User: The target is phosphoribosyl-AMP cyclohydrolase from Actinomycetota.

Target sequence: MSDIEGVAPGEAVSVDVVAFGPDGLVPAVVVDEDDQVLMLAYMDAEALRRTLRDGRTWFYSRSRRTYWAKGETSGAVQEVRSVTTDCDGDALLVRVRQRGVGACHTGAWSCFMHPVLGQS

Starting nanobody, numbered sequentially: QVQLVESGGGMVQPGGSLRLSCAASGFTFSEYPMSWVRRAPGKGPEWVSYIAIFGTFTIYADSVKGRFTISRDNAKNTLYLQMNSLKPEDTALYYCARGDGKELRNADYWGQGTQVTVSS

All structures and binding outcomes here are computed predictions, not measurements.

Binder A52 rests against target D54, and binder F57 against target L52, G55, V80 and R81. Is A52I/F57I, in CDR2, something I'd regret ordering?

Expert: Probably; predicted binding gets far worse, and no reliable bound pose emerges. Isoleucine adds bulk at position 52 and replaces a flat ring with a branched chain at 57. Either substitution could spoil the fit.

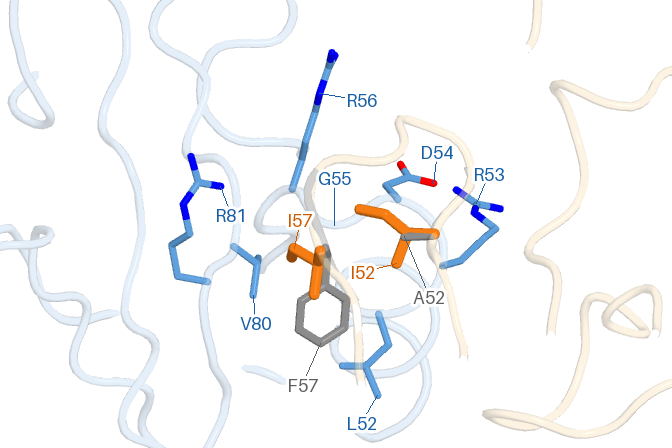
A52I/F57I laid onto the earlier pose, with old side chains in gray, new ones in orange, and target residues including L52, D54 and V80 in blue. These views use one predicted model apiece and draw its polar contacts as dashes; some don't hold up in repeat predictions, and the text doesn't count them.

User: Is A52Y alone, replacing that alanine against target D54, likely to harm binding?

Expert: Yes, it is predicted to be very harmful, and the binder cannot be placed with confidence. The space beside target D54 probably accommodates a methyl group but not a phenol ring.

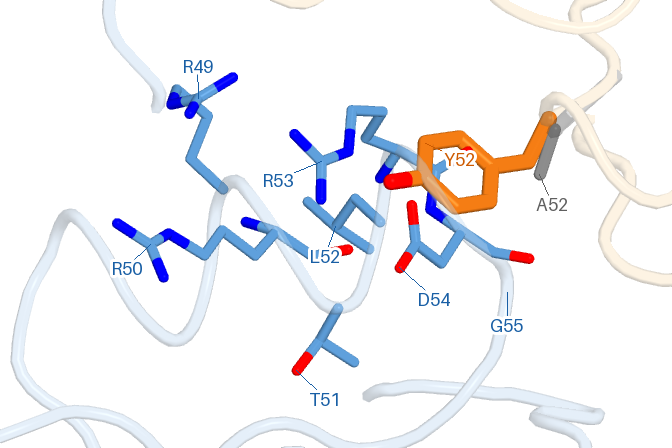
A52Y overlaid on the earlier pose, near target L52, R53, D54 and G55.

User: Does F57V, removing the ring that touches target L52, G55, V80 and R81, sacrifice binding strength?

Expert: Yes, predicted strength falls sharply, with no dependable pose. Valine may be too short for this patch, or its branch next to the backbone may fit poorly. The starting sequence remains the best design so far.

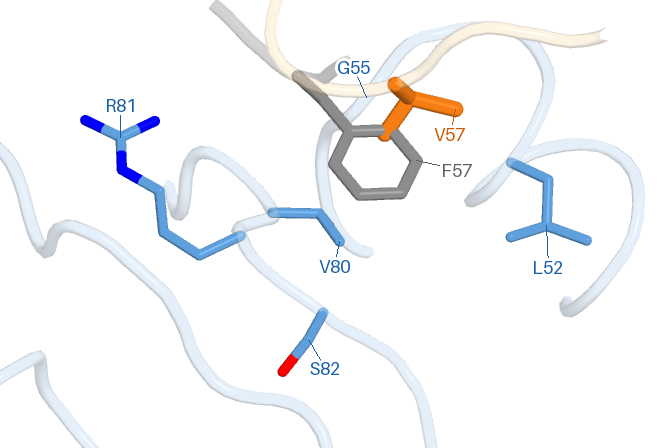
F57V beside target L52, G55, V80 and R81.

User: How does F57L, facing that same patch, affect recognition of the target?

Expert: Predicted recognition improves, so F57L is carried forward. Leucine touches only target G55 here, while binder framework residue P45 gains a contact with target D3. The reduced contact at position 57 doesn't explain the gain. Leucine branches farther from the backbone than valine or isoleucine, which may let the loop settle more comfortably.

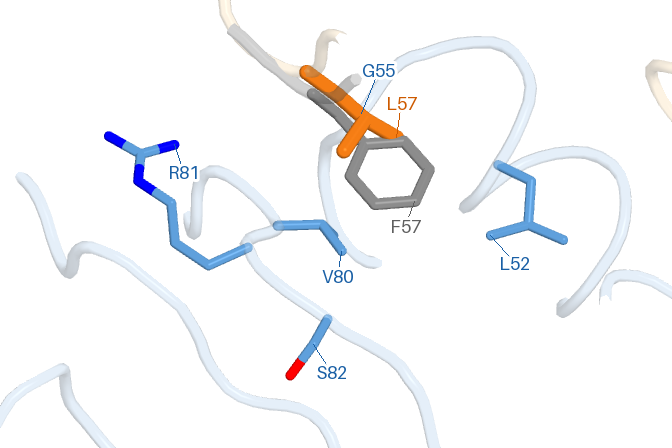
F57L beside target L52, G55, V80 and R81.

User: In CDR2, Y50 hydrogen-bonds to the backbone of target L52, A52 touches target D54, and I59 has no consistent partner. Does Y50W/A52G/I59A bind better or worse than the best design so far?

Expert: Far worse, by prediction, and without a trustworthy pose. Tryptophan lacks the tyrosine hydroxyl that probably makes that bond, and glycine may loosen the loop, but the three effects cannot be separated.

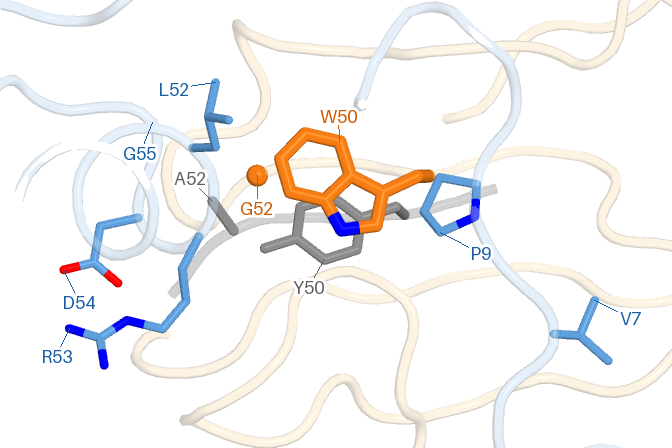
Y50W and A52G near target V7, P9, L52 and D54.

User: T56 in CDR2 lies against target E79. Would I regret ordering T56H?

Expert: Probably; modelled binding gets worse. Histidine keeps the contact with target E79 and adds a hydrogen bond to it, and binder L57 now touches target L52, so the contacts don't account for the decline. Perhaps the new bond fails to repay the cost of stripping water from both polar groups.

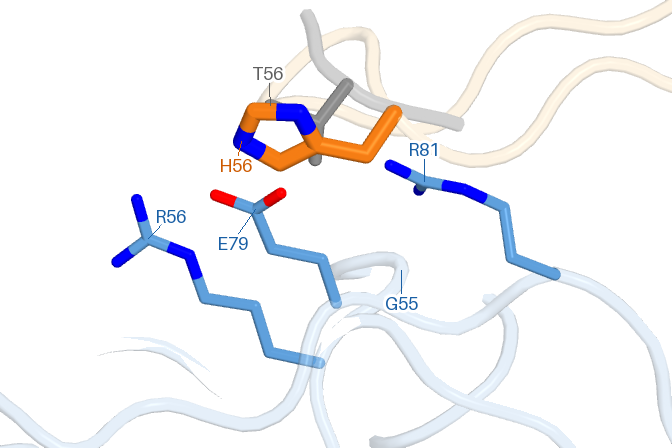
T56H with target G55, R56, E79 and R81.

User: The ring of F54 in CDR2 leans on target D54 and R56. Is F54G likely to be harmful?

Expert: Yes, a large loss is expected. Glycine makes a backbone-to-backbone hydrogen bond with target D54, and binder L57 reaches target V80. However, the ring's contacts vanish, binder P33 loses target R53, and binder A52 loses target D54. Aromatic rings pair well with arginine, and this one may also hold its neighbours in position.

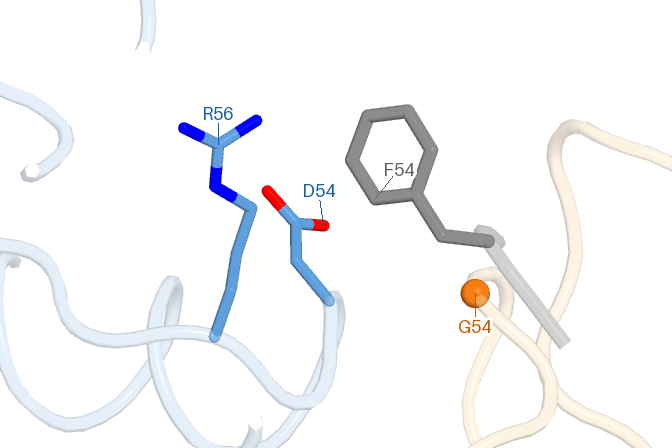
F54G next to target D54 and R56.

User: Binder Y50 bonds to the backbone of target L52, F54 meets target D54 and R56, and L57 meets target G55. Does Y50D/F54W/L57T sacrifice strength?

Expert: Yes, computed strength drops steeply, leaving the pose uncertain. Aspartate is probably unable to replace tyrosine's bond, tryptophan needs more room, and threonine branches like valine. Any of these could contribute.

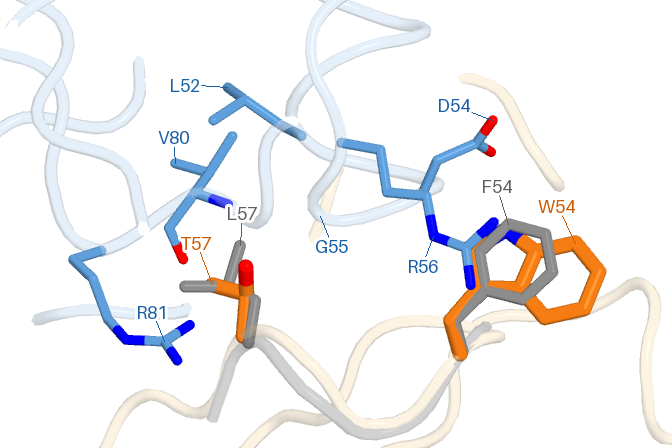
F54W and L57T superimposed on the earlier pose, near target D54, G55 and R56.

User: In CDR3, the backbone of G101 hydrogen-bonds to target R49, and L104 touches target V13 and L52. Could you help me understand the effect of G101E/L104F on recognition?

Expert: Recognition is predicted to improve, and both substitutions join F57L in the best design so far. Binder E101 keeps the backbone bond, F104 keeps the same partners, and framework W47 gains a contact with target A12. Glutamate may suit the positive charge of target R49, though no salt bridge appears, and phenylalanine may fill the hydrophobic patch. Neither can be credited alone.

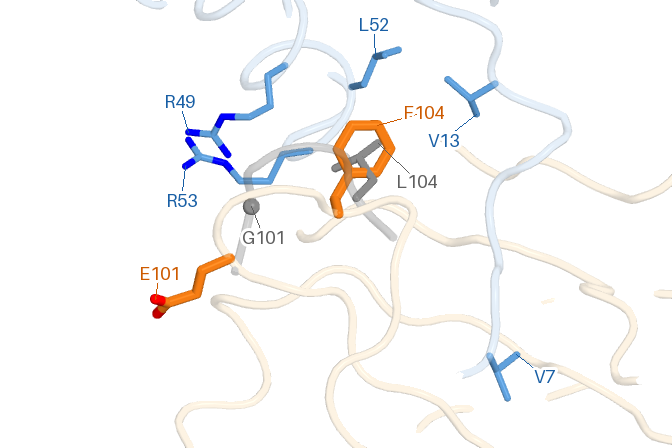
G101E/L104F among target V13, R49, L52 and R53.

User: I'm considering A52L/F54W. Both original residues touch target D54, and binder F54 also touches target R56. Is it better or worse than the best design so far?

Expert: Worse; predicted binding drops heavily, and no convincing complex forms. Crowding at binder position 52 would fit the isoleucine and tyrosine mutants, although tryptophan may share the blame.

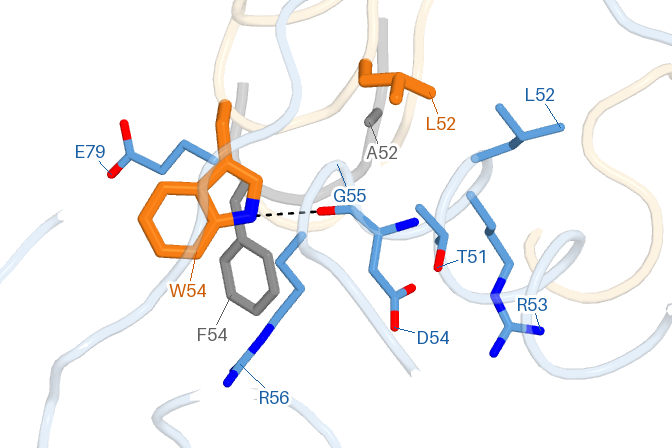
A52L/F54W near target R53, D54, G55 and R56.

User: With binder F54 against target D54 and R56, and binder L57 now against target L52 and G55, is F54H/L57H an order I'd regret?

Expert: Probably; binding is expected to be far worse, and the pose is too uncertain to read contacts from. Both positions may need nonpolar surface, which the more polar histidine supplies poorly.

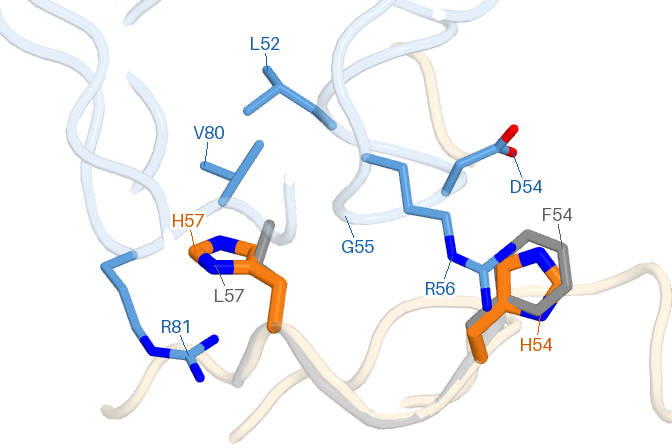
F54H/L57H laid onto the earlier pose, beside target L52, D54, G55 and R56.

User: Binder F54 covers target D54 and R56, while K102 in CDR3 only grazes target R49. Is F54G/K102A likely to hurt binding?

Expert: Yes, the predicted harm is large. Binder G54 only brushes target D54, and A102 stays marginal at target R49. Binder A52 loses target D54, and E101 loses its backbone bond to target R49. Since F54G does so poorly alone, the missing ring is the likelier cause.

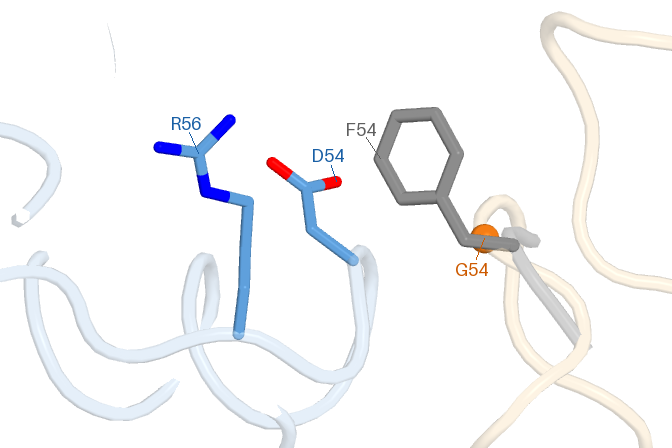
The F54G substitution with target D54 and R56.

User: Does A52S/F54G, changing the alanine on target D54 and the ring on target D54 and R56, give up strength?

Expert: Yes, much of the modelled strength goes. Serine only skims target residues 52 to 55, and glycine has no stable partner. Binder T56 gains hydrogen bonds with target R81 and the backbone of target G55, and binder I59 reaches target A12, but these apparently cannot replace the lost packing.

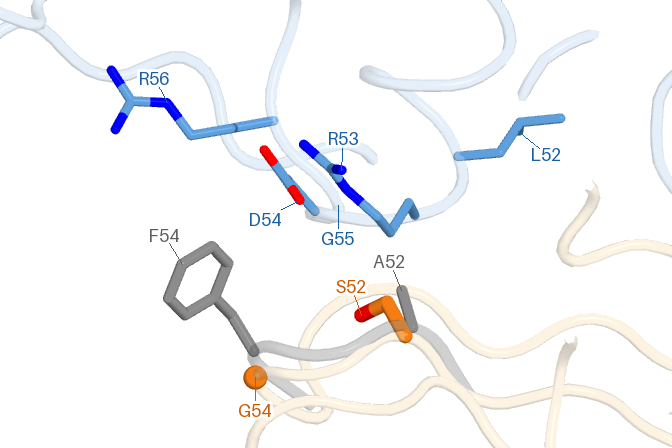
A52S/F54G along target L52, R53, D54, G55 and R56.

User: In CDR2, I53 touches target R53 and D54 and shares a backbone hydrogen bond with the former. In CDR3, F104 touches target V13 and L52, and R105 touches target P9. What does I53T/F104L/R105F do to recognition?

Expert: Predicted recognition improves, making this the best design so far. Binder T53 keeps the backbone bond and packing with target R53 and now hydrogen-bonds to target D54. The restored L104 contacts target R49, L52 and R53, while F105 covers target P9 and V13. A hydroxyl plausibly suits the aspartate, and a ring probably suits that nonpolar patch better than arginine does, though their separate contributions are unknown.

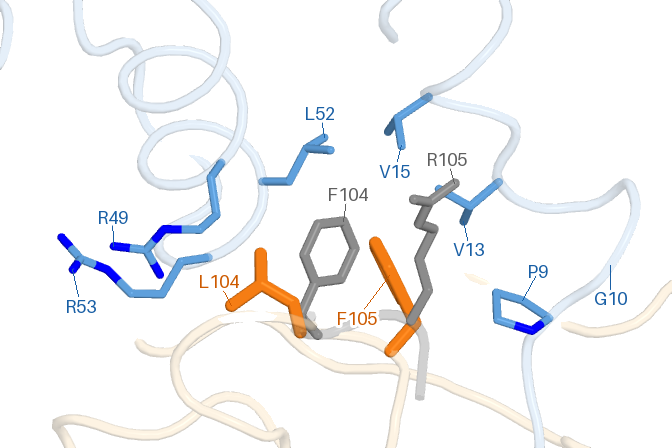
F104L and R105F among target P9, V13, R49, L52 and R53.

User: Binder Y50 bonds to target L52, T53 bonds to target R53 and D54, and F54 rests on target D54 and R56. Does Y50L/T53R/F54D bind better or worse than the best design so far?

Expert: Far worse in the prediction, with no well-defined pose. The mutant removes two hydroxyls and the ring at position 54, and it probably puts a negative charge beside target D54. Lost bonds, lost packing and repulsion could all matter.

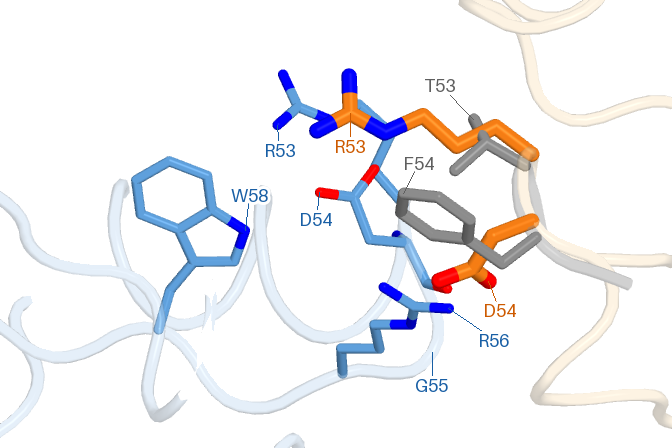
T53R and F54D overlaid on the earlier pose, near target R53, D54 and R56.

User: Binder F54 contacts target D54 and R56, T56 contacts target E79, and L57 contacts target G55. Would I regret F54Y/T56H/L57F?

Expert: Probably; computed binding gets far worse. Tyrosine and histidine keep the same partners, and phenylalanine again spans target L52, G55, V80 and R81, so the contacts offer no explanation. Histidine at 56 and phenylalanine at 57 each rank lower in single comparisons, so tyrosine need not be responsible.

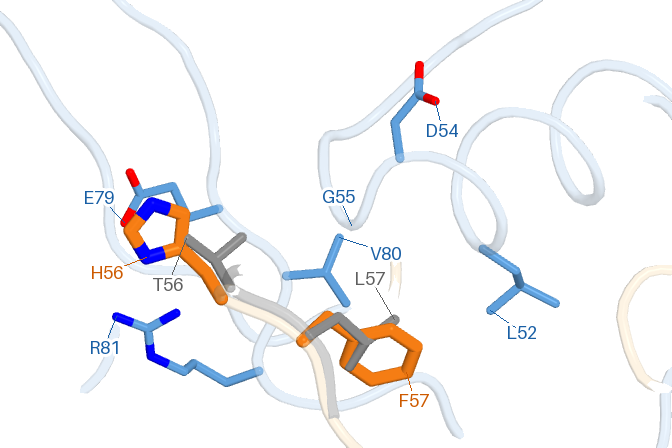
T56H and L57F beside target L52, G55, E79, V80 and R81.

User: Which design ranks highest overall, and what does this target want from a binder?

Expert: The I53T/F57L/G101E/R105F design ranks highest, with a confidently modelled interface and far better predicted binding than the start.

Its sequence is: QVQLVESGGGMVQPGGSLRLSCAASGFTFSEYPMSWVRRAPGKGPEWVSYIATFGTLTIYADSVKGRFTISRDNAKNTLYLQMNSLKPEDTALYYCARGDEKELFNADYWGQGTQVTVSS

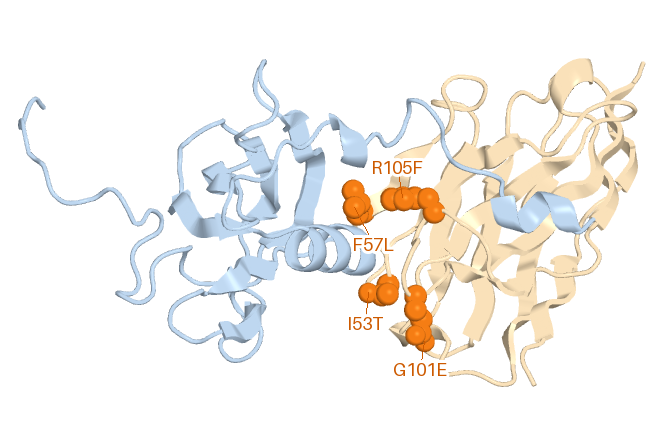
The whole complex, with the target in pale blue, the binder in pale orange, and the I53T/F57L/G101E/R105F side chains as orange spheres.

The predictions favor a CDR2 fitted closely to target residues 52 to 56. The clearest evidence supports a small alanine at binder position 52, phenylalanine at 54, threonine over histidine at 56, and leucine at 57. Binder Y50 and T53 supply hydrogen bonds, though neither is tested alone.

In CDR3, the favored combination is E101 bonding through its backbone to target R49, L104 against target L52 and its neighbours, and a nonpolar F105 over target P9 and V13. The binder's framework also contributes: V37, P45, W47, Y95 and W110 cover the target's N-terminal segment, and R39 forms a salt bridge with target D3.

The predictions argue against bulk at binder position 52, glycine at 54 and valine at 57. They also favor preserving CDR2's fit over simply adding contacts, since several mutants gain hydrogen bonds and still rank lower.